The target is an enoyl-CoA hydratase/isomerase family protein from Bacillaceae, and the binder is an 89-residue minibinder. Every structure and binding effect described here comes from computation, not experiment.

Target sequence: MSNVVLGEKQGDGSLLITINRPEKRNAINYEVMERLGDVLSDAESDETVKMLMLTGRVDAAFCSGGDLSEFHTLPTEKEAYKMLSKMGMVVNKLATFPKPTAAFLNGTAVGEGAEFAAACDYRIARENSRFGFIQGK

Starting binder: GALDLSKLSTEDTREQKVLIVELFQDARAEGLYLDGIEPRQLMKFFRALFPDASEEERREGAEELADILNDLVDEGASREEIVEALESL

Predicted starting complex, target first:
């Protein structure tokens, strides 16, 4: 099983969460949504975690949005709605997270990727890259 | 402002503010692009600790806290200095 979401405690009380699908420009599929939801729930209750940092795997997009290849395999509107609702719930869990959150914009953030970046309290970008996207452009 | 900011220096919430200051200090040392700490980014602390206050009262408190934290960032304050400043709120 691939680790599509990595969580690494940094030793200073921060947890670095990395979306790890670089071959797909860190697009969000169902597994990413489930794993990110689990990581957020664990981090909320973990007293050693004081702050969250969210990024995409180095040298790839921050997050290119929802993985459309999985949407093409959904057989009904009801199943598509369930998937979009799940995405919304994870974004909302990040937006309402009770501890500080920061997005490290290592690359492009579009669609749901832009929603994740906007959900964080802080957004940090490298000036010498194509990371010009902050709070919806 | 009207709010008693000493509530912001409880053990858990104090460590979070230390990490926020250190995040901005580290980002600046790395040449990363940041504006200063903005009051709206601190509102979750005020909504949690002052649930009965008005939004205006919370915003005024957040402005006060943002000024303090930004000064600590600008000074390059050590962790110990940051903790001491927060304890003196």
């Amino acid at each position: 099983m691939s680790n599509v979401v990595l969580g690494e405690k940094q030793g200073d009380g921060s947890l670095l969460i990395t979306i790890n699908r670089p071959e797909k420009r860190n697009a969000i599929n169902y597994e990413v949504m489930e794993r990110l939801g689990d990581v957020l729930s664990d981090a909320e209750s973990d007293e050693t975690v004081k702050m969250l940092m969210l990024t995409g795997r180095v040298d790839a997009a921050f997050c290119s949005g929802g993985d459309l290849s999985e949407f093409h395999t959904l057989p009904t509107e009801k199943e598509a709605y369930k998937m979009l609702s799940k995405m919304g719930m994870v974004v909302n869990k990040l937006a309402t997270f009770p501890k500080p959150t920061a997005a490290f914009l290592n690359g492009t953030a579009v669609g749901e990727g832009a929603e994740f970046a906007a959900a964080c309290d802080y957004r940090i970008a490298r000036e010498n890259s194509r990371f010009g996207f902050i709070q919806g452009k | 402002g009207a709010l008693d900011l000493s509530k912001l220096s409880t053990e858990d919430t104090r460590e979070q503010k230390v990490l926020i200051v250190e995040l901005f200090q580290d980002a600046r040392a790395e040449g990363l692009y940041l504006d200063g700490i903005e009051p709206r980014q601190l509102m979750k602390f005020f909504r949690a600790l002052f649930p009965d206050a008005s939004e205006e009262e919370r915003r005024e408190g957040a402005e006060e806290l943002a000024d303090i934290l930004n000064d600590l960032v600008d000074e390059g304050a050590s962790r110990e200095e940051i903790v001491e400043a927060l304890e003196s709120l």

The site on the target combines strand residues, including M51, A102, F104, Y122 and I124, with loops carrying K50, F97 to P100 and D121. The binder meets it with helix 2, helix 3 and the loop between them. Each variant is compared with the baseline, the best design so far.

Is it true that Q16→H/L23→G would leave binding unaffected?

Result: No, predicted binding drops sharply, and no reliable complex emerges. In the baseline's helix 2, Q16 rests against target K50 and P100, and L23 against M51, F104 and I124. Glycine removes that hydrophobic side chain and tends to loosen helices, though histidine may share the blame.

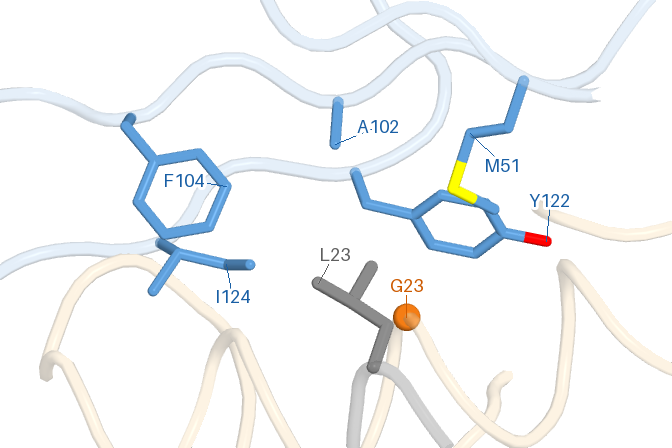
L23→G overlaid on the earlier pose near target M51, F104 and I124, with the old side chain gray, the new one orange and target residues blue. Dashes in these pictures mark polar contacts in a single prediction; a bond that most other predictions lack is treated as absent in the text.

What happens to binding in the E15→D/I20→M variant?

Result: It likely falls a long way, with the binder's placement left uncertain. Both replacements are in helix 2, where E15 forms a salt bridge with target K50 and I20 nestles against M51, P100 and Y122. Aspartate has less reach, and methionine is more flexible than branched isoleucine. This variant cannot separate their effects.

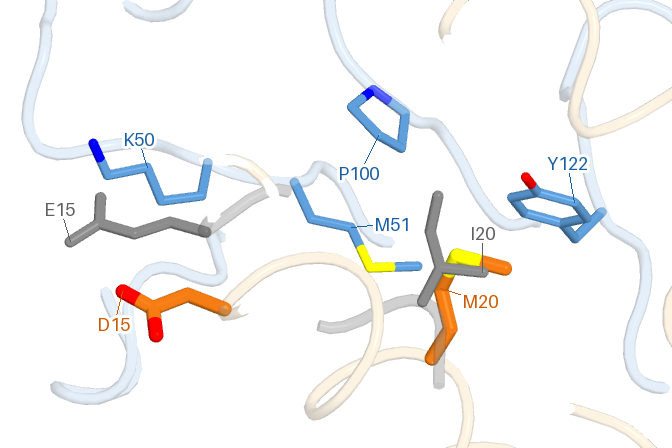
I20→M and E15→D with target K50, M51, P100 and Y122.

Does E15→Q/G31→Y leave binding intact?

Result: No, modelled binding is badly impaired, and no dependable pose is found. Glutamine removes the charge that pairs with target K50. Binder G31 only grazes target E127, but loop glycines often allow backbone turns that tyrosine handles poorly.

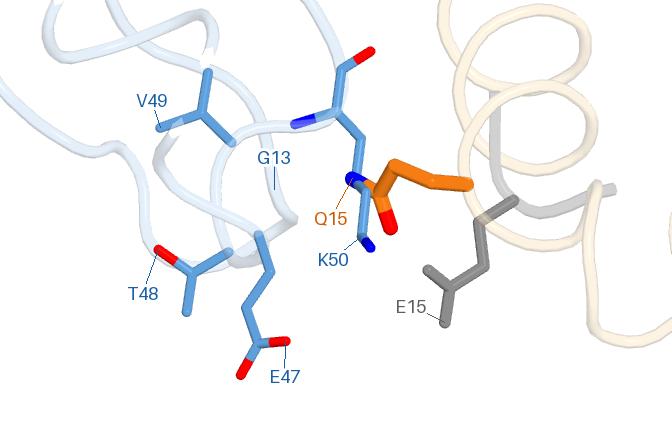
E15→Q overlaid on the earlier pose near target G13, E47 and K50.

Should the L19→Y/R40→L variant bind worse than the baseline?

Result: Yes, it is expected to be far worse, with no convincing docked position. L19 in helix 2 fits against target D12, G13, K50 and M51, where tyrosine may be too bulky. R40 in helix 3 lies near target R123, so leucine would remove a like-charge pairing, but any benefit is hidden in this combination.

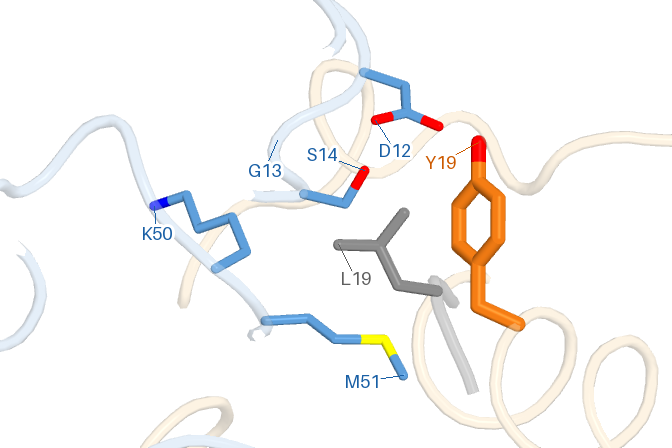
L19→Y with target D12, G13, K50 and M51.

Could D12→E/L34→R give the binder a tighter hold?

Result: No, the predicted hold is much looser, and the pose is unresolved. Binder D12 in helix 2 pairs with target K50, and glutamate keeps that charge. Arginine seems the more disruptive replacement, putting a positive charge near target R123 where the loop's L34 covers hydrophobic I124.

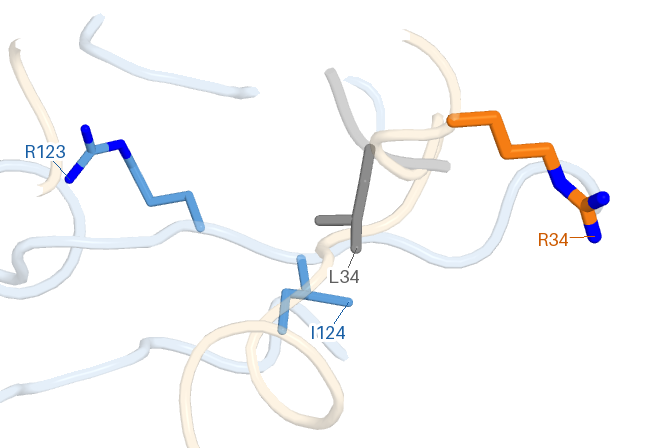
L34→R overlaid on the earlier pose beside target R123 and I124.

Which binds more strongly, E15→D/L34→V or the baseline?

Result: The variant is predicted to be stronger and becomes the baseline. D15 still touches target K50 but loses the salt bridge, while the smaller V34 keeps a hydrophobic contact with I124. These contacts do not explain the gain, and neither replacement can claim it alone. Since D15 is tolerated here, I20→M looks the likelier cause of the earlier loss.

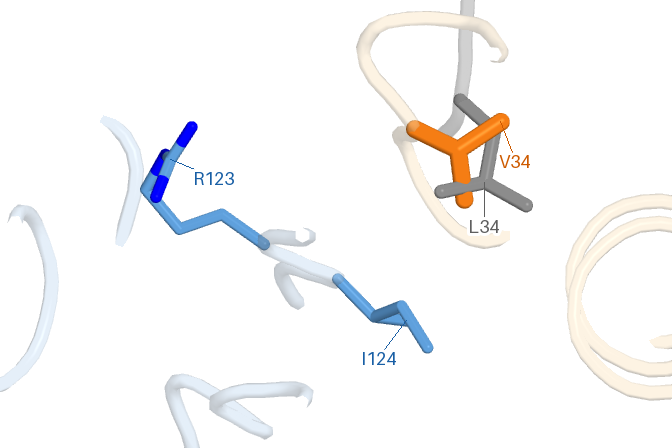
L34→V beside target R123 and I124.

Would Y33→R leave binding unaffected?

Result: Yes, predicted binding is essentially unchanged, so the baseline stays. In the binder's loop, Y33 lies against target A125 and forms a backbone-to-backbone hydrogen bond with it. Arginine only brushes A125, and binder D12 also loses its salt bridge to K50. These contacts appear dispensable here.

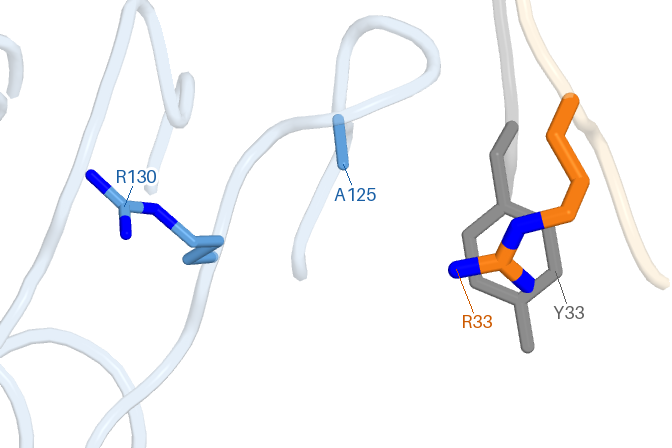
Y33→R near target A125 and R130.

What happens to binding with D35→E?

Result: It likely stays put, and D35 is retained. This loop aspartate forms a salt bridge with target R123, whereas the longer glutamate makes only a glancing contact. The pair may contribute little, as is common when water competes for the charges.

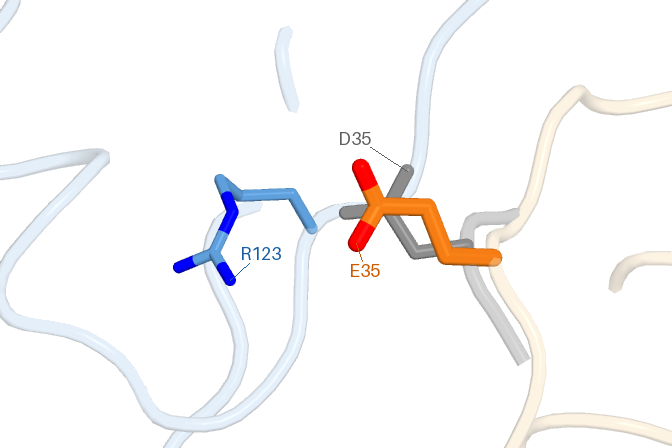
D35→E beside target R123.

Does L23→P leave binding intact?

Result: No, computed binding suffers severely, with no trustworthy pose. Proline gives up leucine's fit against target M51 and I124 and cannot donate the backbone hydrogen bond that helix 2 needs. As with glycine, both packing and helix shape probably suffer, and this time the replacement acts alone.

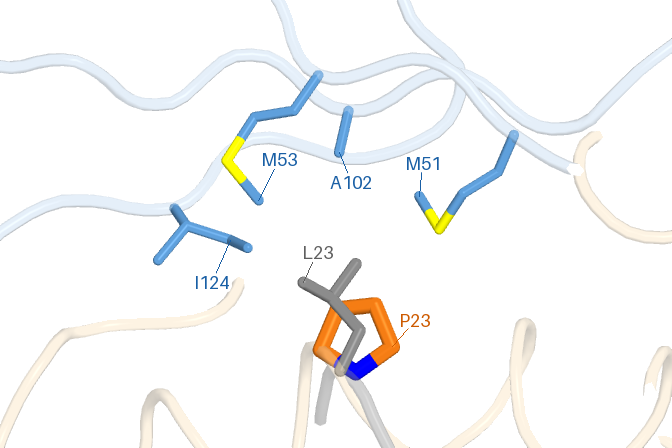
L23→P among target M51, M53, A102 and I124.

Should Q16→I/Y33→Q bind worse than the baseline?

Result: Yes, it should be much worse by prediction. I16 keeps target P100 but loses K50, and Q33 trades the backbone bond with A125 for faint contacts nearby. Binder L23 gains F104, while D15 leaves K50 and I20 leaves M51. Position 33 has already tolerated arginine, so suspicion leans toward the loss of Q16, without proof.

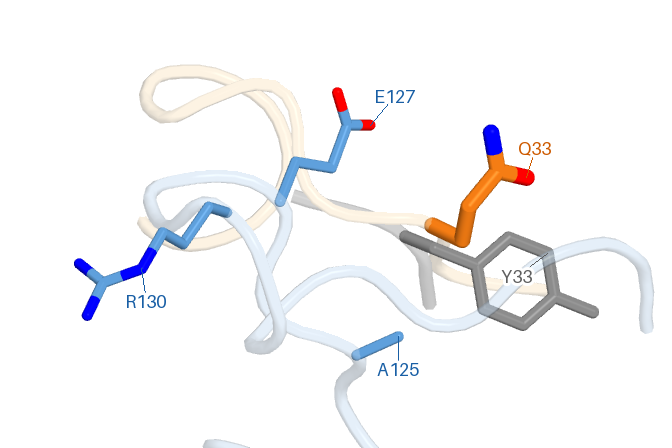
Y33→Q near target A125, E127 and R130.

Could F45→I tighten the binder's hold?

Result: No, the modelled hold is far looser. F45 in helix 3 lies against target P100, and isoleucine finds no lasting contact with the target. Binder K44 picks up P98, while I20 loses M51. Aromatic rings pair well with proline, and hydrophobicity alone seems insufficient here.

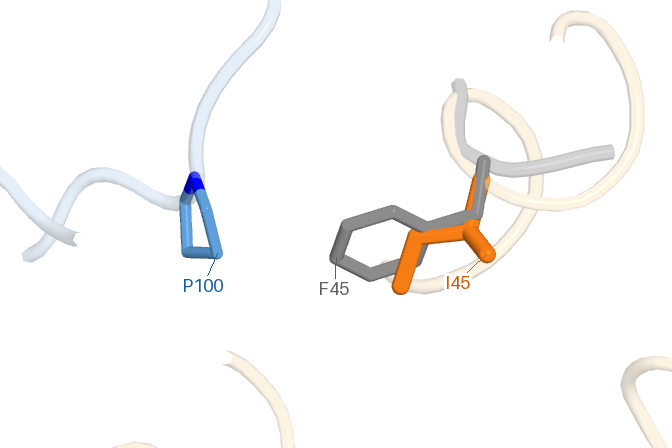
F45→I beside target P100.

How does D15→Y rank against the baseline?

Result: The two look equivalent in predicted binding, so D15 stays. Tyrosine keeps the contact with target K50 and reaches target D12, hydrogen bonding to its backbone. Binder Q16 gains a bond to the K50 backbone, but L19 loses G13 and K50, and I20 loses M51. The gains and losses may cancel.

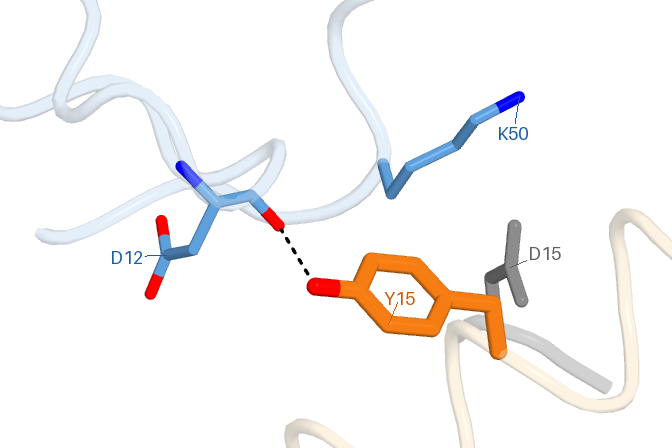
D15→Y with target D12 and K50.

Is it true that K44→N would leave binding unaffected?

Result: No, predicted binding drops steeply. From helix 3, K44 hydrogen bonds to the backbones of target F97 and K99 and forms a salt bridge with D121. Asparagine bonds to the A95 and F97 backbones and touches T96, but loses K99 and D121, and binder I20 again leaves M51. Lysine's reach and positive charge probably suit this cluster of oxygens.

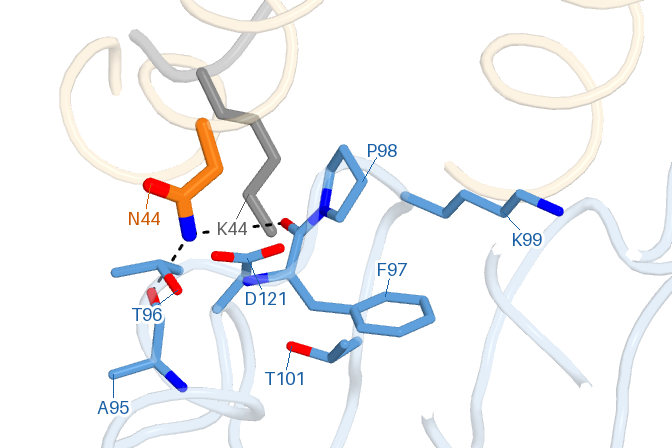
K44→N with target A95, T96, F97, K99 and D121.

What happens to binding in the I20→F/K44→W variant?

Result: It likely falls heavily, and the complex cannot be placed reliably. Phenylalanine may crowd the space I20 occupies by target M51, P100 and Y122, while tryptophan cannot reproduce lysine's salt bridge to D121. Either could be enough.

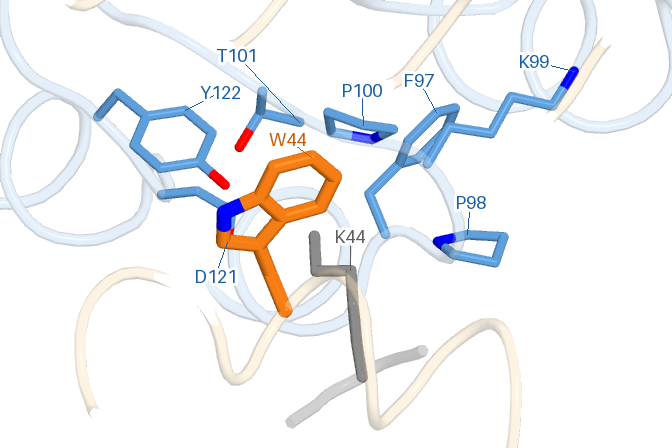
K44→W overlaid on the earlier pose near target F97, K99, P100 and D121.

Does E30→R/L32→D leave binding intact?

Result: Yes, predicted binding improves, and this variant becomes the baseline. E30 in helix 2 has no persistent target contact, whereas arginine lightly touches F104 and I124. In the loop, L32 contacts target F104, I124 and R126; aspartate gives up F104 and adds A125. Binder L23 also gains A102 and Y122. A negative charge near R126 or a better-seated helix may help, but neither replacement is tested alone.

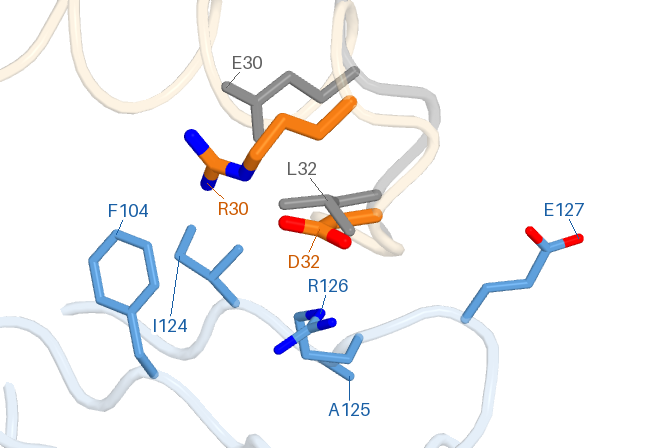
L32→D and E30→R with target F104, I124, A125, R126 and E127.

Should D12→T bind worse than the baseline?

Result: No, it is expected to bind about as well, and D12 stays. Threonine reduces the salt bridge with target K50 to a slight touch. Meanwhile, binder Q16 gains a hydrogen bond to the K50 backbone and Q41 gains one with Y122, which may compensate.

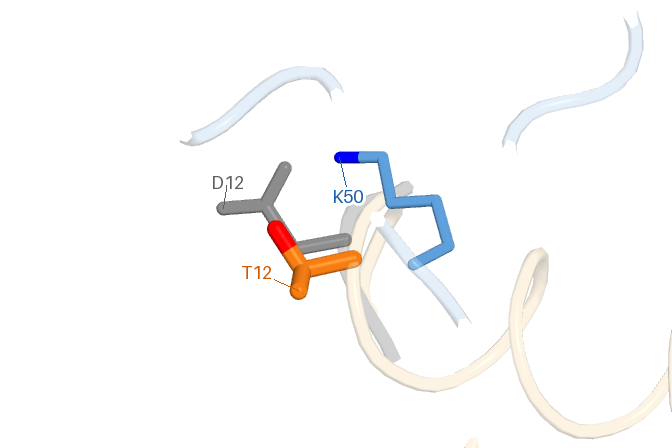
D12→T beside target K50.

Could F24→H give the binder a tighter hold?

Result: Yes, the predicted hold is tighter, and H24 is kept. In helix 2, both rings lie against target Y122. Histidine is smaller and more polar, which might suit a tyrosine neighbor, but the contacts reveal no reason for the gain.

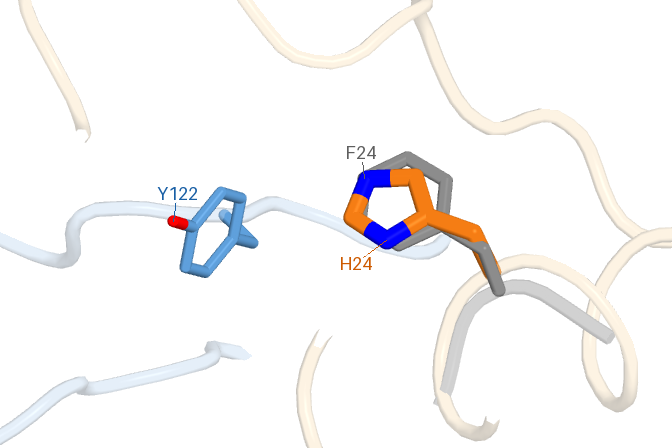
F24→H beside target Y122.

This last baseline is the best design overall. It carries E15→D/F24→H/E30→R/L32→D/L34→V, has a confidently modelled interface, and is predicted to bind far better than the starting binder.

Final binder: GALDLSKLSTEDTRDQKVLIVELHQDARARGDYVDGIEPRQLMKFFRALFPDASEEERREGAEELADILNDLVDEGASREEIVEALESL

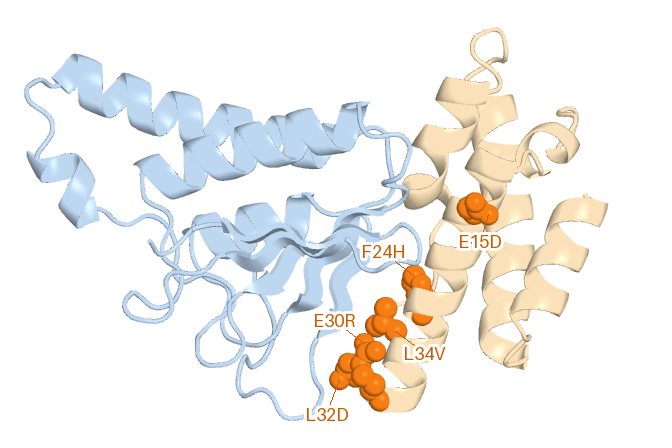
The whole final complex, with the target pale blue, the binder pale orange and side chains that differ from the start as orange spheres.

The predictions favor an intact helix 2 laying L19, I20 and L23 across the target surface formed by M51, P100, A102, Y122 and I124, with Q16 beside K50 and histidine at 24 against Y122. On helix 3, they favor long, positive K44 reaching target D121 and the neighboring loop backbone, and aromatic F45 on P100. Around target F104, I124 and R126, they favor R30 together with D32, and a small hydrophobic residue at 34, as tested alongside D15.

Binder positions 12, 15, 33 and 35 accept some replacements, and their salt bridges to target K50 and R123 appear optional. The clearest things to avoid are proline at 23, asparagine at 44 and isoleucine at 45. Glycine at 23, replacements at 16 and 20, tyrosine at 19 or 31, arginine at 34 and tryptophan at 44 are also suspect, though their predicted losses come only from paired replacements.